Interviewer: Which surface of the target does this nanobody cover?

Designer: A mostly helical face of a Bacillota protein containing the CtsR N-terminal helix-turn-helix domain, with an adjoining loop and strand. Every structure and binding outcome here is computed, and none is measured.

Interviewer: Both chains are numbered sequentially, without an antibody scheme.

The target is MPNLTDYIEEYLKKLLALSSKKFIEIRRRELAGKFDCVPSQINYVLERRFSPERGYLVESRRGGGGCIRIYRIKPEITGSWREALHVHREEGFEPLKVRQLLQRMADEKIISRREYSLLAVVIHDEPYRLSGIEKSYYRKLQRILFNQALEELLKASY

The starting nanobody is QVQLVESGGGLVQAGASLRLSCAASGSIFTDRLGVMGWYRQAPGKQRELVAAIFLGDGDTNYADSVKGRFTISRDRAKNMVYLQMNSLKPEDTAVYYCNFLSARRRGIPDSWGQGTQVTVSS

Predicted structure:
């Protein structure tokens, strides 16, 4: 029997499927009001059902009290690519493995060579090492920057 | 539940135009995430999306088969949604339905109209 999380997920997927922009923009409170639930339930749905592994990207929008956007990842990014990208979100970040992944994405035309070159700068250790930040801390920063840059490239909206 | 009534269907020659109207019984334009859609169903075929409009920002989406020929629009003052159908083809022959998609608790179905027949002769 479907629960509230399933109904919210189904509704958001319907909206996203109908959007010509390939994203939807919502306020958490507005959505919570429609389903008669609290905004924390909306956060739970977004975290569990709209993850990159499931083919979605969720971001908060500047200046909107609880405003979010939900994007589809580009259709050419298949389950095998989504699973490969998962490594930097759930496991230790390894720049050499990430560079190899990016090279394969560029070879398969999922990203351009220019996009590859820009992302390669983010995963290069030199700028971070020069900042004087200890490796354990700059590895975290490097991971965060890479994830955000990659998410921007993977959005289906254009 | 909002009630929807379609009108404007009929029999026309290929190349002609028709304008379908969808009247809603309650205020639909206060729903920023509400979506009005036109769907069609030809005999023996599944119902398919023709056009949709987001009531908050006016974003529109069209099936590939109607792009450039059909235009969905809205009139907030009259609580109406329209489908302007130009350059009609025999393949456009179907029953056209209006739909209002809004978030709702379990057990409350989407609002659908009863449909209006469009027939395009060659």
């Amino acid at each position: 029997m479907p629960n509230l999380t399933d109904y919210i997920e189904e509704y958001l997927k319907k909206l996203l499927a109908l959007s010509s922009k390939k994203f939807i923009e919502i306020r958490r409170r507005e959505l919570a009001g429609k389903f008669d639930c609290v905004p924390s339930q909306i956060n739970y749905v977004l975290e569990r059902r709209f993850s990159p592994e499931r083919g979605y990207l969720v971001e908060s929008r500047r200046g909107g009290g609880g405003c979010i956007r939900i994007y589809r990842i580009k259709p050419e990014i298949t389950g095998s690519w989504r699973e490969a990208l998962h490594v930097h979100r759930e496991e230790g970040f390894e720049p050499l493995k990430v560079r190899q992944l990016l090279q394969r994405m560029a070879d398969e035309k999922i990203i351009s060579r220019r996009e590859y070159s820009l992302l390669a700068v983010v995963i290069h250790d030199e700028p971070y090492r020069l900042s004087g930040i200890e490796k354990s801390y700059y590895r975290k920063l490097q991971r965060i920057l890479f994830n955000q840059a990659l998410e921007e490239l993977l959005k289906a909206s254009y | 539940q909002v009630q929807l009534v379609e009108s404007g269907g009929g029999l026309v020659q290929a190349g002609a135009s028709l304008r379908l109207s969808c009247a809603a019984s309650g205020s639909i334009f206060t729903d920023r995430l509400g979506v009005m859609g036109w769907y069609r169903q030809a005999p023996g075929k599944q119902r398919e999306l023709v056009a949709a409009i987001f009531l908050g920002d006016g974003d529109t989406n069209y099936a590939d088969s109607v792009k450039g020929r059909f235009t969905i629009s809205r009139d907030r003052a009259k609580n109406m949604v329209y489908l302007q159908m130009n350059s009609l083809k025999p393949e456009d022959t179907a029953v056209y339905y209006c739909n209002f998609l809004s978030a709702r608790r379990r057990g409350i179905p989407d609002s659908w109209g009863q449909g209006t027949q469009v027939t395009v002769s060659s």

Mutations always refer to the binder. Its Asp57 and Arg105 form salt bridges with target Lys21 and Asp36. Does D57Y/R105Y improve predicted affinity?

Designer: No, predicted affinity is far poorer, and no reliable binding pose emerges. Tyrosine can replace neither charge, though either loss could be responsible.

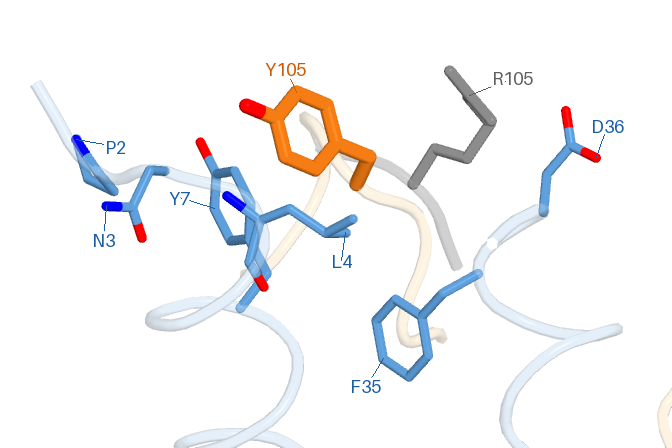
R105Y near target Phe35 and Asp36, with the old side chain gray, the new one orange and target residues blue. Throughout, dashed lines are the polar contacts of just the one model drawn; some don't hold up in repeat predictions, and the text doesn't count them.

Interviewer: In CDR1, Leu33 lies against target Ile26, Glu30 and Lys34, its backbone hydrogen-bonding to Tyr11. CDR3's Ala103 touches target Tyr11, Lys34 and Phe35. Would L33S/A103P be expected to raise or lower binding?

Designer: It is predicted to lower it sharply. The model finds no convincing placement. Serine gives up hydrophobic bulk, and proline may distort a close-fitting loop.

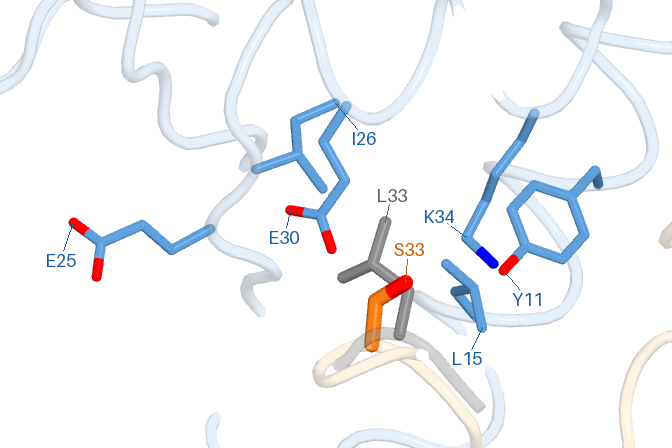
L33S overlaid on the earlier pose, near target Tyr11, Ile26, Glu30 and Lys34.

Interviewer: Arg32 rests against target Glu30, and Arg105 pairs with Asp36. What's R32A/R105N likely to do?

Designer: Likely diminish binding, the model predicts. Ala32 only grazes target Glu30 and Lys34, and Asn105 has no lasting partner. Removing positive charge near acidic residues may be the cost.

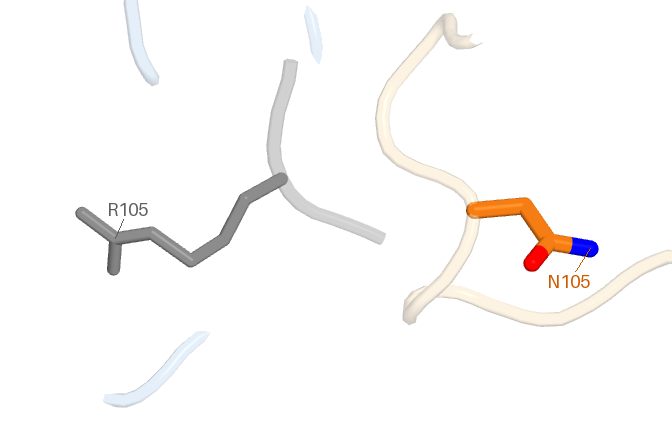
R105N with the old binder overlaid on the new pose, and no target residue close enough to draw.

Interviewer: Thr60's backbone hydrogen-bonds to target Ser20, and Arg105 still pairs with Asp36. Is the binder predicted to be worse after T60E/R105P?

Designer: No, it is predicted to bind better and becomes the current lead. Yet Glu60 only brushes target Ser20, and Pro105 Lys34, so contacts don't explain the gain. Proline might usefully stiffen CDR3.

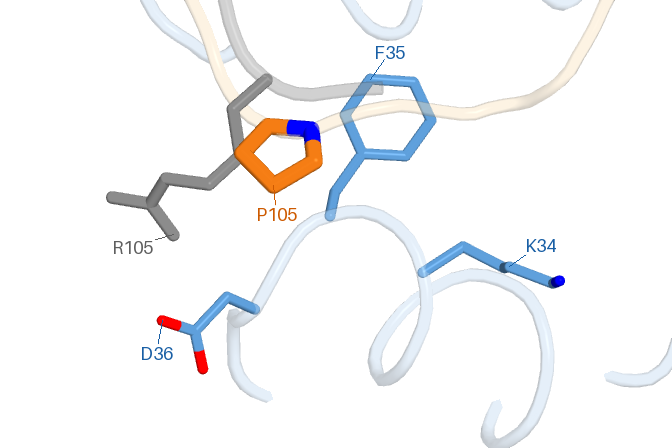
R105P near target Lys34, Phe35 and Asp36.

Interviewer: Phe29 has no consistent target contact, and Arg104 skims target Phe35. Would F29L/R104P strengthen modelled binding?

Designer: No, predicted binding stays about the same, so neither is kept. Leu29 makes no lasting contact and Pro104 skims target Lys34 and Phe35, suggesting both are peripheral.

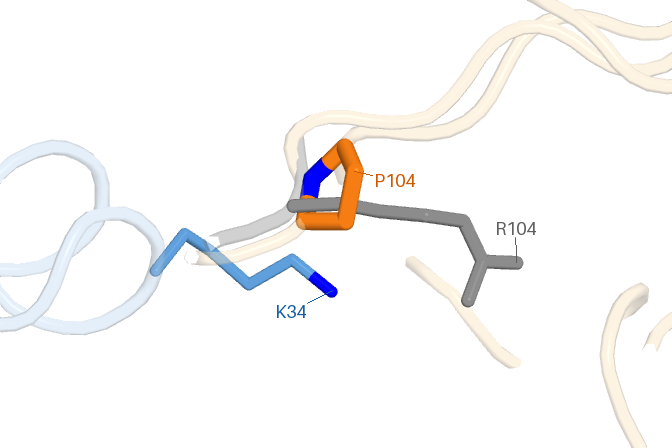
R104P near target Lys34.

Interviewer: Asp31 and Asp57 form salt bridges with target Lys34 and Lys21. What's your estimate for D31T/D57T?

Designer: It weakens binding greatly, by this computed estimate. Neutral threonines lose both bridges. Binder Asp59 takes up target Lys21 but surrenders its hydrogen bonds to Ser20, apparently a poor trade.

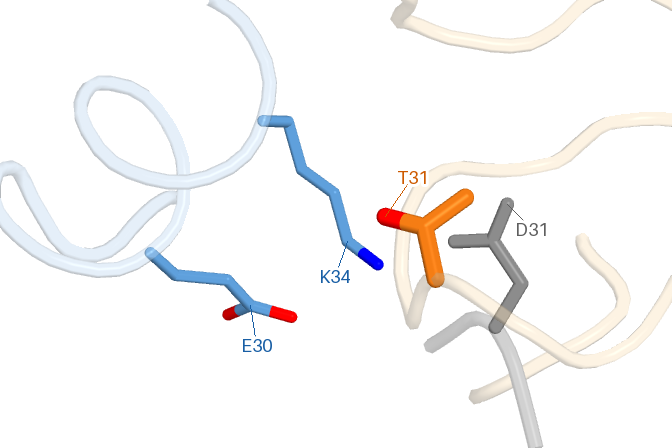
D31T near target Glu30 and Lys34.

Interviewer: Asp57 pairs with target Lys21, while Pro105 grazes Lys34. Does D57F/P105R give better predicted affinity than the current lead?

Designer: No, poorer predicted affinity. Neither new residue holds a contact, and binder Asp110 loses a salt bridge with target Lys14. Arg105 doesn't recover its old partner, so probably nothing offsets the lost charge pairs.

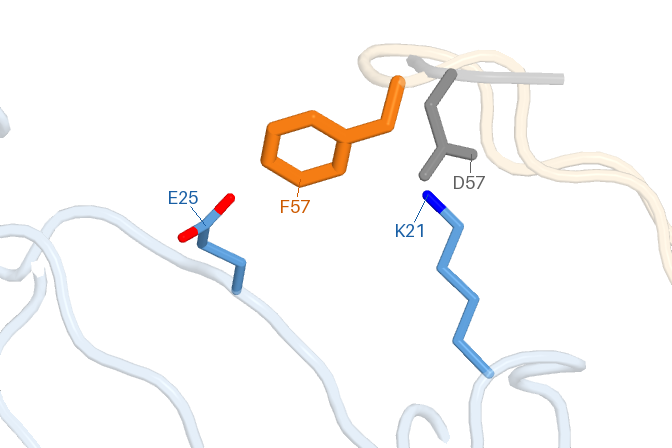
D57F near target Lys21 and Glu25.

Interviewer: In CDR2, Asp59 hydrogen-bonds to target Ser20, and Asn61 to Leu18's backbone. Would D59S/N61L be expected to raise or lower binding?

Designer: Lower it drastically, according to the prediction, with no dependable pose. Serine may be too short, and leucine's side chain cannot hydrogen-bond.

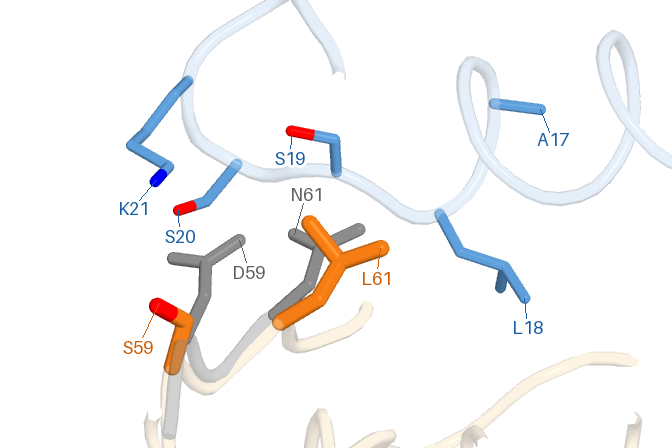
D59S/N61L overlaid on the earlier pose, near target Leu18, Ser19, Ser20 and Lys21.

Interviewer: Arg32 now just brushes target Glu30, and Asp59 contacts Ser20 and Lys21. What's R32G/D59E likely to do?

Designer: It is expected to diminish binding. Glu59 hydrogen-bonds along target Ser19 to Lys21 and forms a salt bridge with Lys21, so the contacts don't account for the decline. Gly32 still brushes Glu30 but may loosen CDR1.

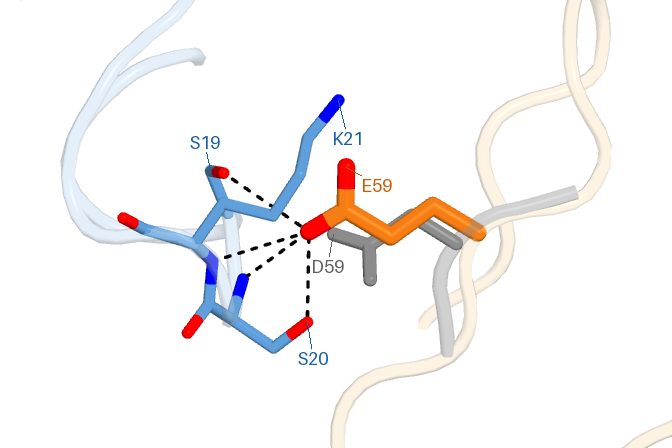
D59E near target Ser19, Ser20 and Lys21.

Interviewer: Asp31 pairs with target Lys34, which Pro105 lightly touches. Is the binder expected to be worse after D31L/P105Q?

Designer: Yes, far worse in the prediction, which settles on no clear pose. Leucine cannot balance the lysine's charge, and glutamine may relax CDR3.

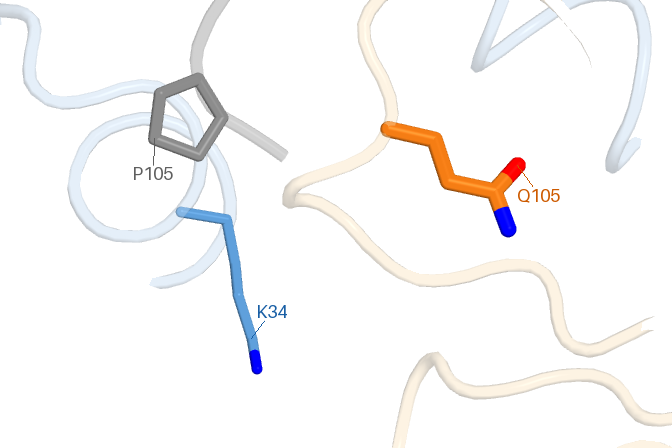
P105Q overlaid on the earlier pose, near target Lys34.

Interviewer: Arg104 skims target Phe35, and Ile108 has no stable contact. Would R104V/I108V strengthen predicted binding?

Designer: Yes, it is expected to, and this becomes the current lead. Val104 stays peripheral, but Val108 nestles against target Tyr7, Glu10 and Tyr11. Binder Ala103 gains a backbone hydrogen bond to Lys34, although Leu101 leaves Tyr11. Smaller side chains may let CDR3 settle closer.

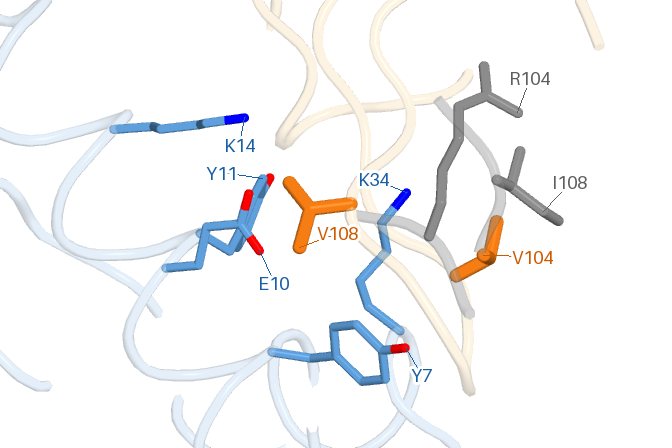
R104V/I108V with the old binder overlaid on the new pose, near target Tyr7, Glu10, Tyr11 and Lys34.

Interviewer: Glu60 grazes target Ser20, and Pro105 now lies against Phe35 and Asp36. Your estimate for E60T/P105Y?

Designer: It weakens predicted binding greatly. Thr60 regains the backbone bond to target Ser20, but Tyr105 keeps only Phe35, and binder Ala103 loses its bond to Lys34. The bulky ring may shift CDR3.

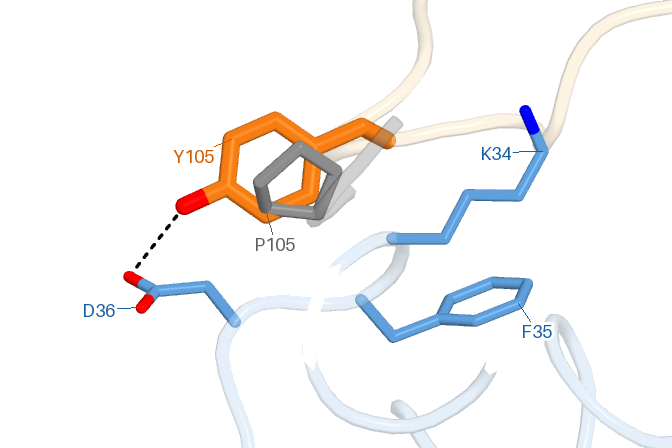
P105Y near target Lys34, Phe35 and Asp36.

Interviewer: Phe29 still lacks a partner, and Leu101 rests on target Lys14. Does F29L/L101Y improve computed affinity?

Designer: Yes, predicted affinity improves, making this the current lead. Tyr101 spans target Tyr11, Lys14 and Leu15, though the binder's Ala103 hydrogen bond and Asp110 salt bridge go. Leu29 remains unengaged, so the ring's broader coverage is the likelier cause.

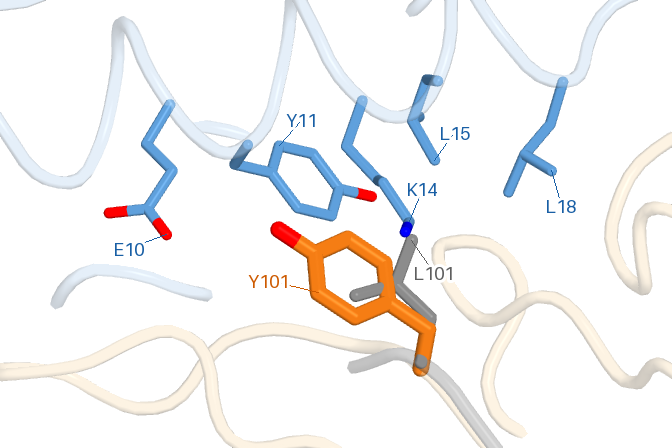
L101Y near target Tyr11, Lys14 and Leu15.

Interviewer: Phe54 covers target Leu15, Leu18 and Ser19, and Asp57 pairs with Lys21. Would F54I/D57E be predicted to raise or lower binding?

Designer: It is expected to lower it considerably. Ile54 loses target Leu18, and Glu57 loses the salt bridge, merely brushing Glu25. Shape and length seem to matter even when hydrophobicity and charge are preserved.

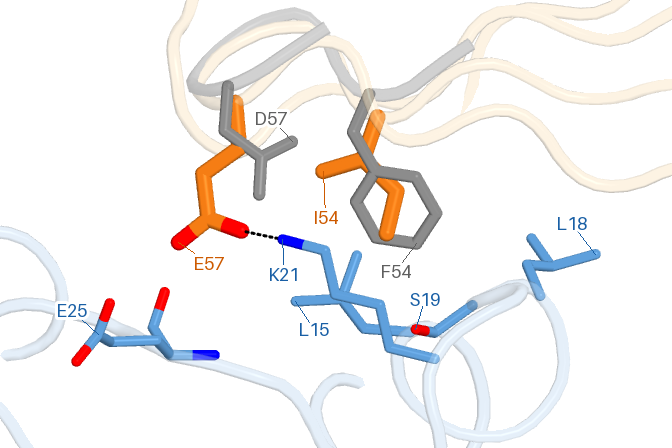
F54I/D57E near target Leu15, Leu18, Lys21 and Glu25.

Interviewer: Pro105 touches target Asp36, and Val108 sits among Tyr7, Glu10, Tyr11 and Phe35. What's P105R/V108I likely to do?

Designer: Likely diminish binding, as modelled. Arg105 hydrogen-bonds to the backbone of target Phe35 and Asp36, but Ile108 disengages, and binder Arg106 loses its backbone bond to Tyr7. Isoleucine may fit that niche less well.

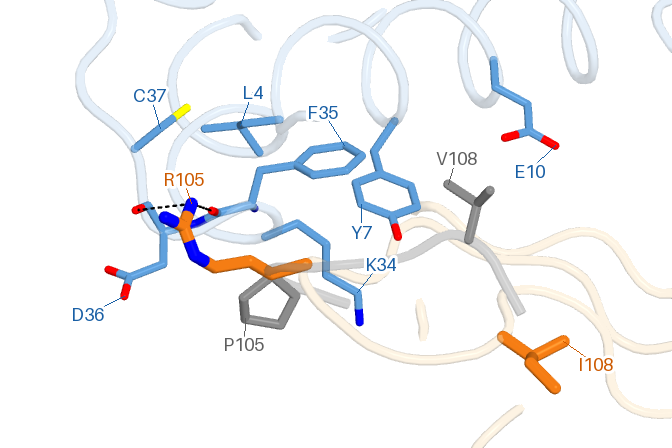
P105R/V108I near target Tyr7, Glu10, Phe35 and Asp36.

Interviewer: Asn61 hydrogen-bonds to target Leu18's backbone, and Ser102 grazes Tyr11 and Lys34. Is the modelled binder worse after N61W/S102D?

Designer: Yes, it is predicted to be much worse, with no trustworthy pose. Tryptophan may crowd the target's loop, or aspartate may disturb CDR3.

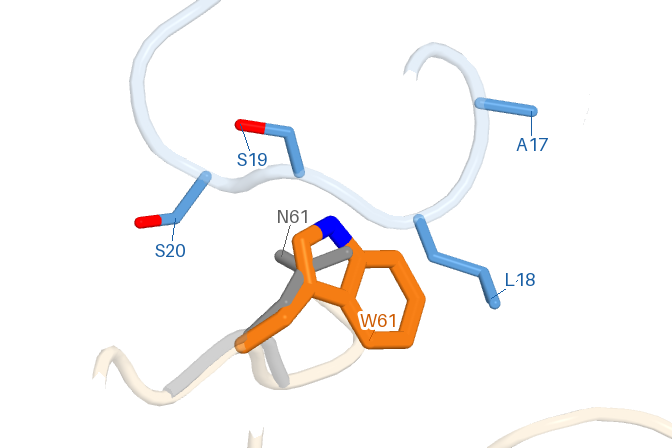
N61W overlaid on the earlier pose, near target Leu18, Ser19 and Ser20.

Interviewer: Which design comes out best overall?

Designer: The one carrying F29L/T60E/L101Y/R104V/R105P/I108V. It is predicted to bind far better than the start, with moderate confidence in its interface.

Its sequence is QVQLVESGGGLVQAGASLRLSCAASGSILTDRLGVMGWYRQAPGKQRELVAAIFLGDGDENYADSVKGRFTISRDRAKNMVYLQMNSLKPEDTAVYYCNFYSAVPRGVPDSWGQGTQVTVSS

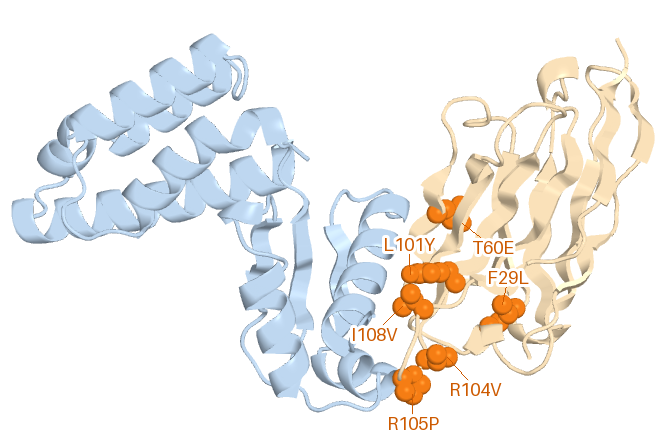
The final complex, with the target pale blue, the binder pale orange and side chains that differ from the start as orange spheres.

Interviewer: What does this target want from a binder?

Designer: The predictions favor binder Asp31 and Asp57 opposite target Lys34 and Lys21, and short hydrogen-bonding side chains, Asp59 and Asn61, along target Leu18 to Ser20. They favor hydrophobic Leu33 against target Leu31 and Lys34, Arg32 near Glu30, and aromatic Phe54 and Tyr101 over the helix bearing Tyr11, Leu15 and Leu18. In CDR3, compact Ala103, Pro105 and Val108 suit the surface from Tyr7 and Tyr11 across to Phe35 and Asp36.

They argue against neutralizing or lengthening those aspartates, putting hydrophobic bulk at binder position 61, or replacing Pro105 with something larger. Since every variant pairs mutations, each individual preference remains an inference.